Q: The target is a C1q domain protein from Eubacteriales, with this sequence: MQVQLQGSSGGTVANNVNVLFDTVINSPSANITYNAGTGTFFVQQPGNYLISWWVNTDGAGAETTVNFGIRVLSGSVFPSVFASSPSPVTTLQLNGSVLLTVTGTPTTFSLFNNSGATVSYGTSDVQANLVIIGLT

The starting binder is this nanobody: QVQLVESGGGLVQAGGSLRLSCAASGITSDILEMAWYRQDPGKQRALVARITSPGDTEYDDSVKGRFTISRDNAKNTVHLQMNSLKPEDTAVYYCNAFAGGEKRNYWGQGTQVTVSS

The predicted pose of the binder on its target:
């Protein structure tokens, strides 16, 4: 599955709030579904999955290290996995990847702002992207 | 035909309690997530609380500790227990259900909650 955020040019995401991807680019598997209302992904088959994502950011508090991560909300026991800006730089493309093991179904996860502050999205046509692939 | 029917709204004094209920019918696949949204005049609907089919919950910060979302998966019913109500909780509250097979969100008609000072 691949999703993007295309409708939040110059928009924001508050601390501890999910990125709300608004565009499904491709959804070839019935085993992965996405709720755009809550920013929640549902994985309905056990296995190993690669999640790859990026977010374009353009502002936060002056002393903020931008930090986003994948959190598993239910279904599997898995630690949150984060990426951060290298310093309090708030204009960048932040990216990360997660090798997720799904043991229970549905397993739910989201990409969320963990920066401790509200983060502004970039003004580009696409503000965020996420791909999830089943490995086996 | 899919229907979401809300009940339990009304007028209550500040500090009081209400219990909203919503029953979903006509959805043939699993309902992976149910939620309550609120709408203030001139604004978009905002998430108040959500609950997944395994029972994971999330709340808007303004309602944490006062509101409790729960669901009955067998009946496709979601509830919002609203305690310690404040005048700023006054809004139209909408039930929402996300169906996994349809990959679609369904909405109720809304129920008015009014909290008097």
């Amino acid at each position: 599955m691949q999703v993007q955020l295309q409708g939040s040019s110059g928009g924001t995401v508050a601390n501890n709030v999910n990125v709300l991807f608004d565009t499904v680019i491709n959804s070839p598997s019935a085993n992965i579904t996405y709720n755009a209302g809550t920013g929640t992904f549902f994985v309905q088959q056990p296995g190993n999955y690669l999640i790859s994502w990026w977010v374009n950011t353009d502002g936060a508090g002056a002393e903020t290290t931008v930090n986003f991560g994948i959190r598993v909300l239910s279904g599997s026991v898995f630690p949150s996995v984060f990426a951060s800006s290298p310093s309090p730089v708030t204009t960048l493309q932040l990216n990360g990847s997660v090798l997720l093991t799904v043991t229970g179904t549905p397993t739910t996860f989201s990409l969320f702002n963990n920066s401790g502050a509200t983060v502004s999205y970039g003004t580009s046509d696409v503000q965020a992207n996420l791909v999830i692939i089943g490995l086996t | 035909q899919v229907q979401l029917v809300e009940s339990g709204g009304g007028l209550v004094q500040a500090g009081g309690s209400l219990r909203l209920s919503c029953a979903a019918s006509g959805i043939t696949s699993d309902i992976l997530e149910m939620a309550w949204y609120r709408q203030d005049p001139g604004k978009q609907r905002a998430l108040v609380a959500r609950i997944t089919s395994p029972g994971d919950t999330e709340y808007d910060d303004s309602v944490k500790g006062r509101f409790t979302i729960s669901r009955d998966n067998a009946k496709n019913t979601v509830h919002l227990q609203m305690n310690s109500l404040k005048p700023e909780d006054t809004a139209v509250y909408y039930c929402n259900a996300f169906a996994g097979g349809e990959k679609r969100n369904y909405w109720g008609q809304g129920t008015q909650v009014t909290v008097s000072s």

Where do they meet?

A: Mainly on target strands carrying Tyr34, Asn35, Phe42, Arg71, Leu73 and Ser74, and a loop carrying Gly37 and Thr38. Binder Leu32, Glu33, Thr52 and Phe98 gather around target Phe42, while binder Glu33 and Asn105 hydrogen-bond to target Asn35. Numbering is sequential along each chain, not an antibody scheme. All structures and effects described here come from computation rather than experiment.

Q: What do the binder replacements p.Thr52Met in CDR2 and p.Phe98Gln in CDR3 do together?

A: They are predicted to be severely damaging. In the template, meaning the best design so far, both residues touch target Phe42, and Phe98 also lies against target Tyr34 and Asn35. The candidate has no reliable placement, so its contacts are unknown, and neither replacement can be blamed alone.

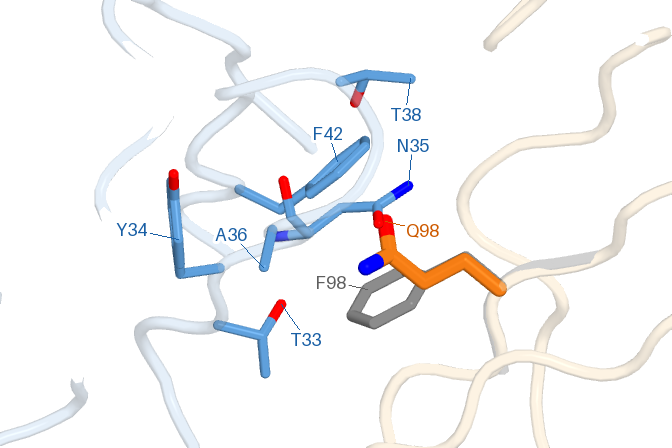
Binder p.Phe98Gln is laid onto the template's pose near target Tyr34, Asn35 and Phe42, with the old side chain gray, the new one orange and target residues blue. These views use one predicted model apiece and draw its polar contacts as dashes; the text counts only contacts that most of the models share.

Q: What about p.Asp56Glu in CDR2?

A: This is predicted to be damaging. Both side chains rest against target Leu73 and Ser74, so the contacts do not explain the difference. Glutamate keeps the charge but adds a methylene, which may position the carboxylate less comfortably.

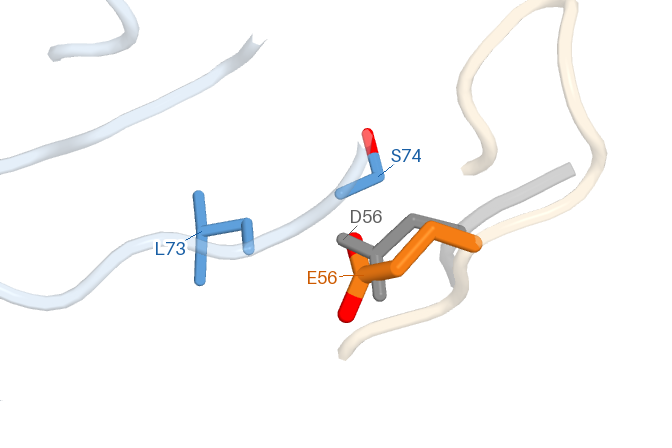
Binder p.Asp56Glu is shown beside target Leu73 and Ser74.

Q: And p.Ser53Glu in CDR2 with p.Phe98Met?

A: The pair is predicted to be very damaging. Binder Ser53 only grazes target Pro106 in the template, whereas Phe98 is well engaged, and the candidate cannot be placed with confidence. Flexible methionine may be a poor substitute for a flat ring, though the added charge could also matter.

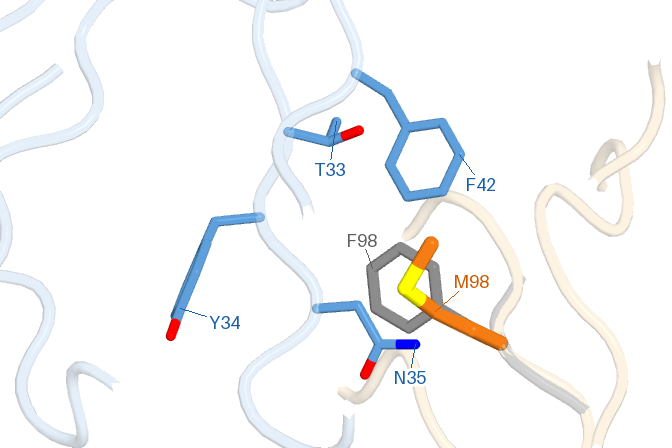
Binder p.Phe98Met is overlaid on the template's pose by target Tyr34, Asn35 and Phe42.

Q: How does p.Leu32Pro in CDR1 fare with p.Asn105Phe in CDR3?

A: A strongly damaging effect is predicted, with no dependable pose. Proline could distort the loop that holds binder Leu32 against target Phe42, and phenylalanine cannot reproduce an asparagine side chain's hydrogen bond to target Asn35. Either or both may be responsible.

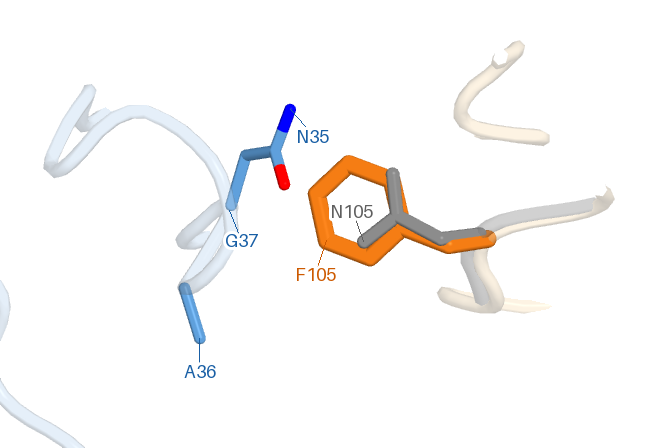
Binder p.Asn105Phe is laid onto the template's pose near target Asn35, Ala36 and Gly37.

Q: What happens with p.Phe98Val alone?

A: It is predicted to be severely damaging, and here the effect belongs to one position. With the ring gone, the binder finds no convincing arrangement on the target. Valine is hydrophobic but probably too short to cover target Tyr34, Asn35 and Phe42.

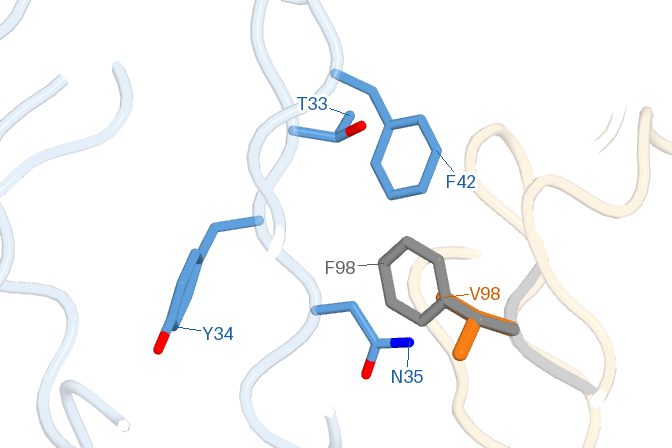
Binder p.Phe98Val is overlaid on the template's pose beside target Tyr34, Asn35 and Phe42.

Q: And p.Leu32Phe alone?

A: That too is predicted to be highly damaging. Leucine sits against target Phe42, but the phenylalanine candidate yields no trustworthy pose. Although aromatic rings often pair well, this spot may lack room for a broad, rigid side chain.

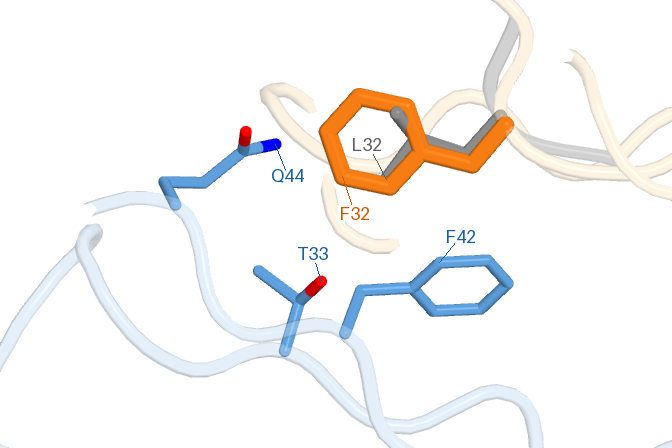
Binder p.Leu32Phe appears with target Thr33, Phe42 and Gln44.

Q: What comes of p.Thr52Val with p.Pro54Asp, both in CDR2?

A: Together they are predicted to be damaging. Binder residue 52 moves from target Phe42 to Thr108, and residue 54 trades packing on target Ser74 and Pro106 for a hydrogen bond to Ser74. Binder Asp56 also loses target Leu73. The new bond apparently fails to offset the altered packing.

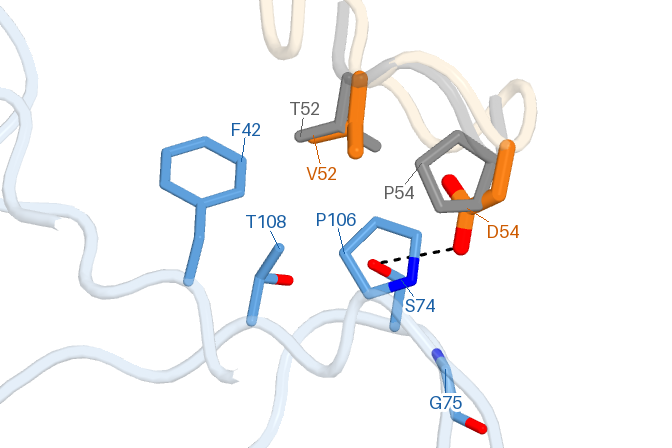
Binder p.Thr52Val and p.Pro54Asp are shown among target Phe42, Ser74, Pro106 and Thr108.

Q: How about p.Asp56Tyr?

A: This replacement is predicted to be advantageous, and the candidate becomes the template. Tyrosine keeps the contact with target Leu73 and gives up Ser74; its ring plausibly suits leucine better than either acidic side chain does. Binder Leu32 gains target Pro106, and binder Arg50 gains a hydrogen bond to target Thr38, although the salt bridge from binder Glu58 to target Arg71 disappears.

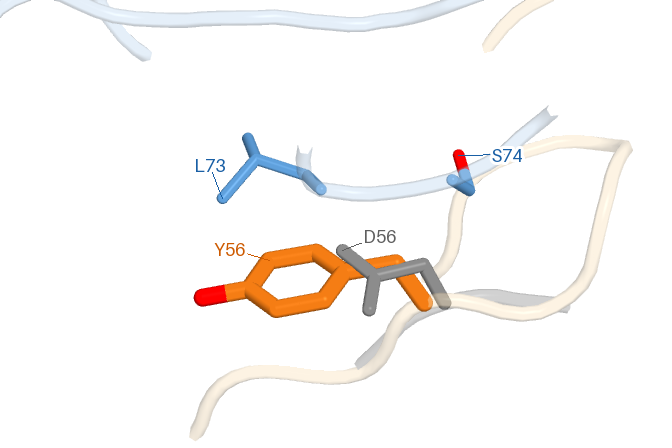
Binder p.Asp56Tyr is shown beside target Leu73 and Ser74.

Q: What do p.Phe98Leu and p.Lys103Thr do in CDR3?

A: They are predicted to be severely damaging. In the template both residues touch target Thr33, with Phe98 also covering target Tyr34, Asn35 and Phe42. The candidate's placement is too uncertain to read. Losing the ring is a likely cause, given the valine result, but the lysine replacement may contribute.

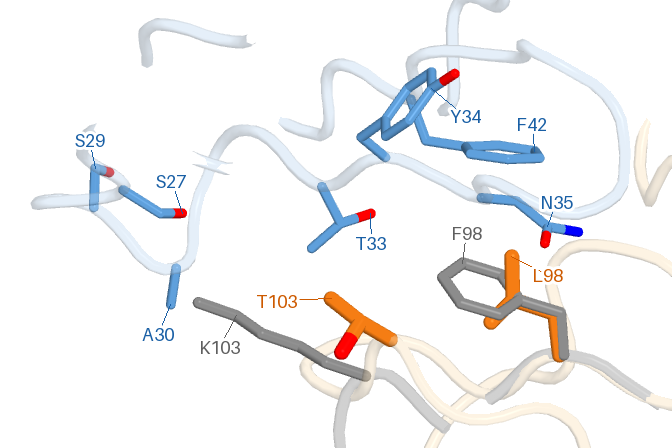
Binder p.Phe98Leu and p.Lys103Thr are laid onto the template's pose near target Ser27, Thr33, Asn35 and Phe42.

Q: And p.Arg50Tyr with p.Thr57Ala in CDR2?

A: The combination is predicted to be advantageous, so both join Tyr56 in the template. Binder Arg50 hydrogen-bonds to target Thr38 and Thr40; Tyr50 instead lies against both and hydrogen-bonds to target Asn18. Binder Glu33 gains packing and a hydrogen bond at target Thr40, and framework Leu47 reaches target Thr38, while binder Pro54 leaves target Pro106. Residue 57 has no lasting target contact in either form, so the ring seems the likelier contributor, though it is not isolated.

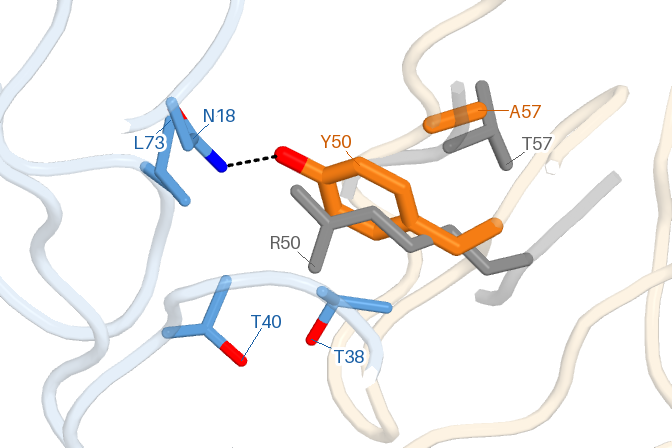
Binder p.Arg50Tyr and p.Thr57Ala appear with target Asn18, Thr38, Thr40 and Leu73.

Q: What is the effect of p.Leu32Ile?

A: It is predicted to be strongly damaging. Either isomer touches target Phe42, but binder Thr52 loses the hydrogen bond it makes to target Ser74 in this template, while binder Lys103 gains one to target Ser27. Branching nearer the backbone may shift the binder, though the contacts hardly explain so large an effect.

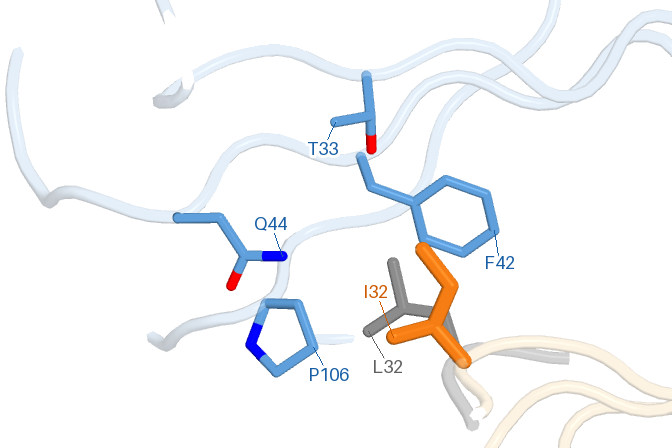
Binder p.Leu32Ile is shown near target Thr33, Phe42, Gln44 and Pro106.

Q: How do p.Tyr50Leu and p.Phe98Trp fare?

A: The prediction is that they are very damaging. Leu50 retains target Thr38 but loses Thr40 and the bond to Asn18. Trp98 touches the same residues as phenylalanine, yet binder Asn105 loses its bond to target Asn35, perhaps crowded by the larger ring. New contacts from binder Pro54 to target Pro106 and binder Lys103 to target Ser27 do not compensate. Each replacement's share is unknown.

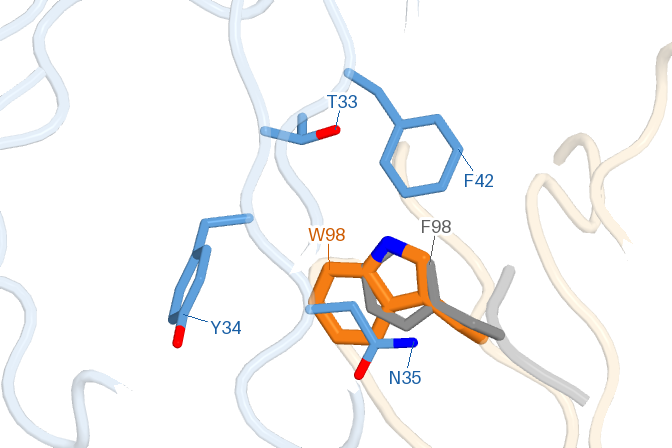
Binder p.Phe98Trp appears beside target Thr33, Tyr34, Asn35 and Phe42.

Q: What about p.Pro54Leu?

A: Leucine is predicted to be advantageous here and is carried into the template. Both residues lean on target Ser74, and the salt bridge from binder Glu58 to target Arg71, present again in the preceding template, drops out. These contacts do not explain the gain; freeing the backbone from proline's constraint is one possibility.

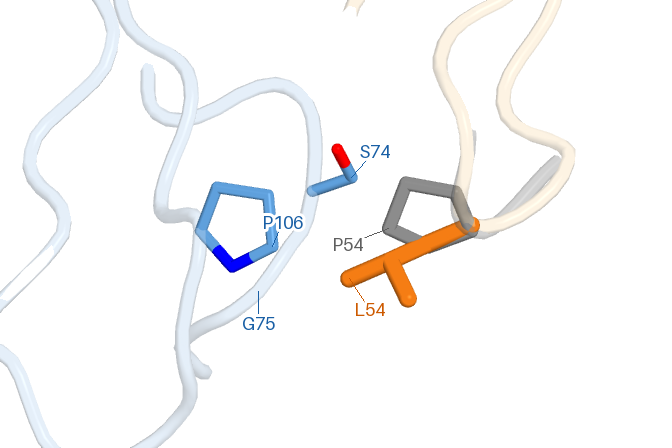
Binder p.Pro54Leu is shown with target Ser74, Gly75 and Pro106.

Q: And p.Tyr50Ser with p.Gly100Thr in CDR3?

A: This candidate is predicted to be severely damaging. Ser50 only brushes target Thr38, losing Asn18 and Thr40, and residue 100 swaps a faint contact with target Thr33 for one with Gln44. Binder Arg104 gains target Thr33, but binder Glu33 loses packing on target Thr40, and binder Thr52 loses its bond to target Ser74 and its contact with Thr108. Serine probably leaves a gap, although replacing glycine could also strain CDR3.

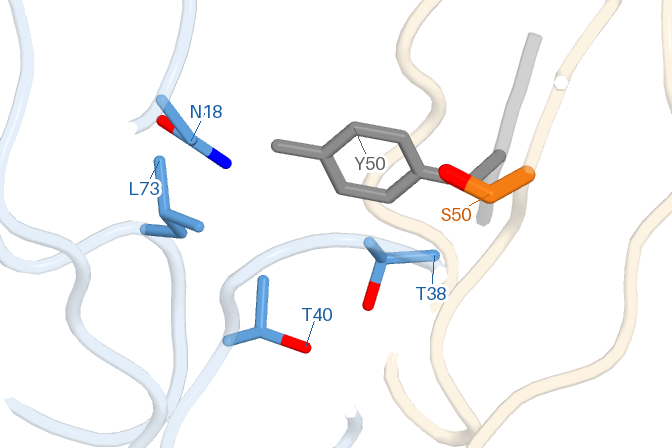
Binder p.Tyr50Ser appears among target Asn18, Thr38, Thr40 and Leu73.

Q: What does p.Phe98Thr do?

A: A highly damaging effect is predicted. Threonine touches and hydrogen-bonds to target Asn35 but no longer reaches Tyr34 or Phe42. Binder Leu32 picks up target Thr33 as binder Lys103 loses it, binder Glu33 loses packing on target Thr40, and framework Tyr37 loses its bond to the backbone of target Gly37. A polar contact seems a poor exchange for the ring's broad surface.

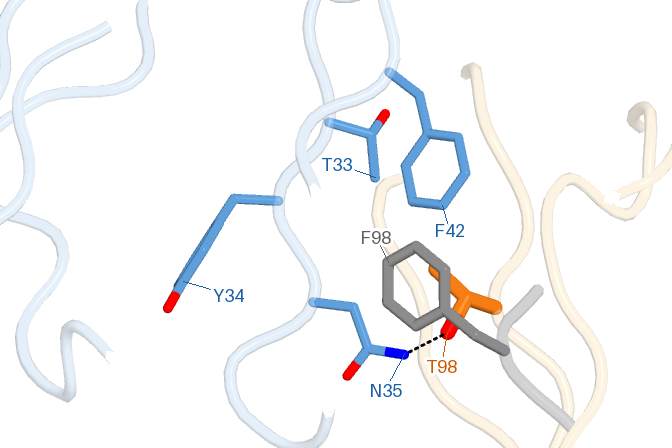
Binder p.Phe98Thr is shown by target Thr33, Tyr34, Asn35 and Phe42.

Q: How about p.Tyr50Phe with p.Tyr56Asp?

A: They are predicted to be advantageous, and both are kept. Phe50 gives up the bond to target Asn18 but holds Thr38 and Thr40 and adds Leu73. The restored Asp56 leaves target Leu73 to touch and hydrogen-bond to Ser74. Binder Thr52, Glu58 and Phe98 gain packing on target Ser74, Leu73 and Thr33 respectively, while binder Leu54 leaves Ser74. Tyrosine is favored at 56 in the Arg50 background, so context may matter: with Phe50 covering target Leu73, residue 56 may be free for a polar role. Neither replacement is isolated here.

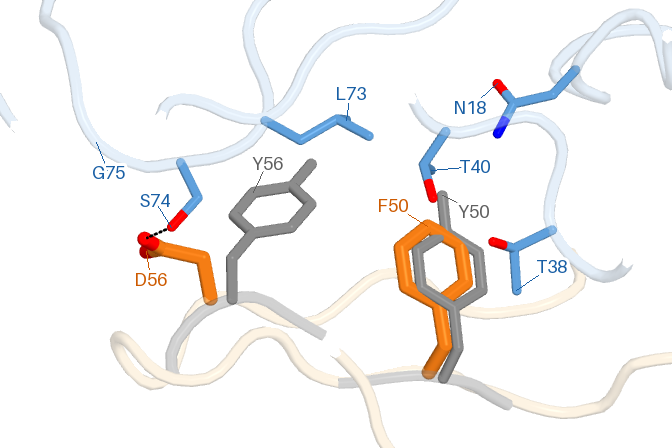
Binder p.Tyr50Phe and p.Tyr56Asp appear with target Asn18, Thr38, Thr40, Leu73 and Ser74.

Q: Which design comes out best overall?

A: The one carrying p.Arg50Phe, p.Pro54Leu and p.Thr57Ala relative to the start. Together they are predicted to be strongly advantageous, and the modelled interface is confident. Its sequence is: QVQLVESGGGLVQAGGSLRLSCAASGITSDILEMAWYRQDPGKQRALVAFITSLGDAEYDDSVKGRFTISRDNAKNTVHLQMNSLKPEDTAVYYCNAFAGGEKRNYWGQGTQVTVSS

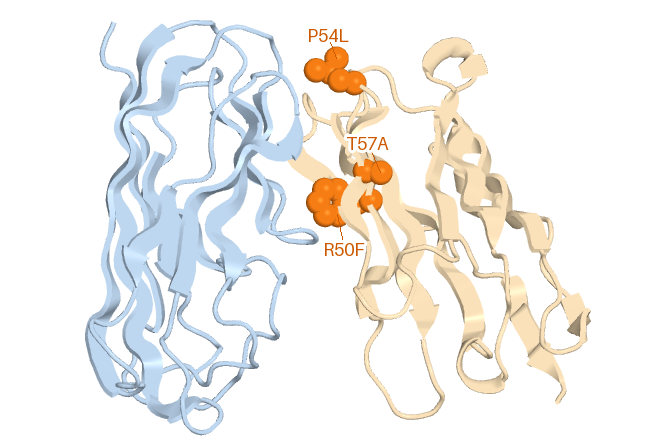
The whole final complex shows the target in pale blue and the binder in pale orange, with side chains that differ from the start as orange spheres.

Q: What does this target want from a binder?

A: Around target Phe42, the predictions favor phenylalanine at binder position 98 and leucine at 32. Shape seems to matter as much as hydrophobicity, since every candidate altering either fares far worse. A polar network accompanies them: binder Glu33 bonds to target Asn35, Thr38 and Thr40, binder Asn105 to target Asn35, and framework Tyr37 and Asp61 to the target's Gly37 backbone and Asn16 respectively.

In CDR2, the favored designs have an aromatic ring at 50 over target Thr38 and Thr40, threonine at 52 bonding to target Ser74, and leucine at 54, finally beside target Pro106. They also cover target Leu73 with a ring, either Tyr56 or Phe50, the latter paired with Asp56 bonding to target Ser74.

The predictions argue against small residues at binder position 98, isoleucine or phenylalanine at 32, and glutamate at 56. Less directly, they disfavor leucine or serine at 50, and giving up broad packing for a lone hydrogen bond.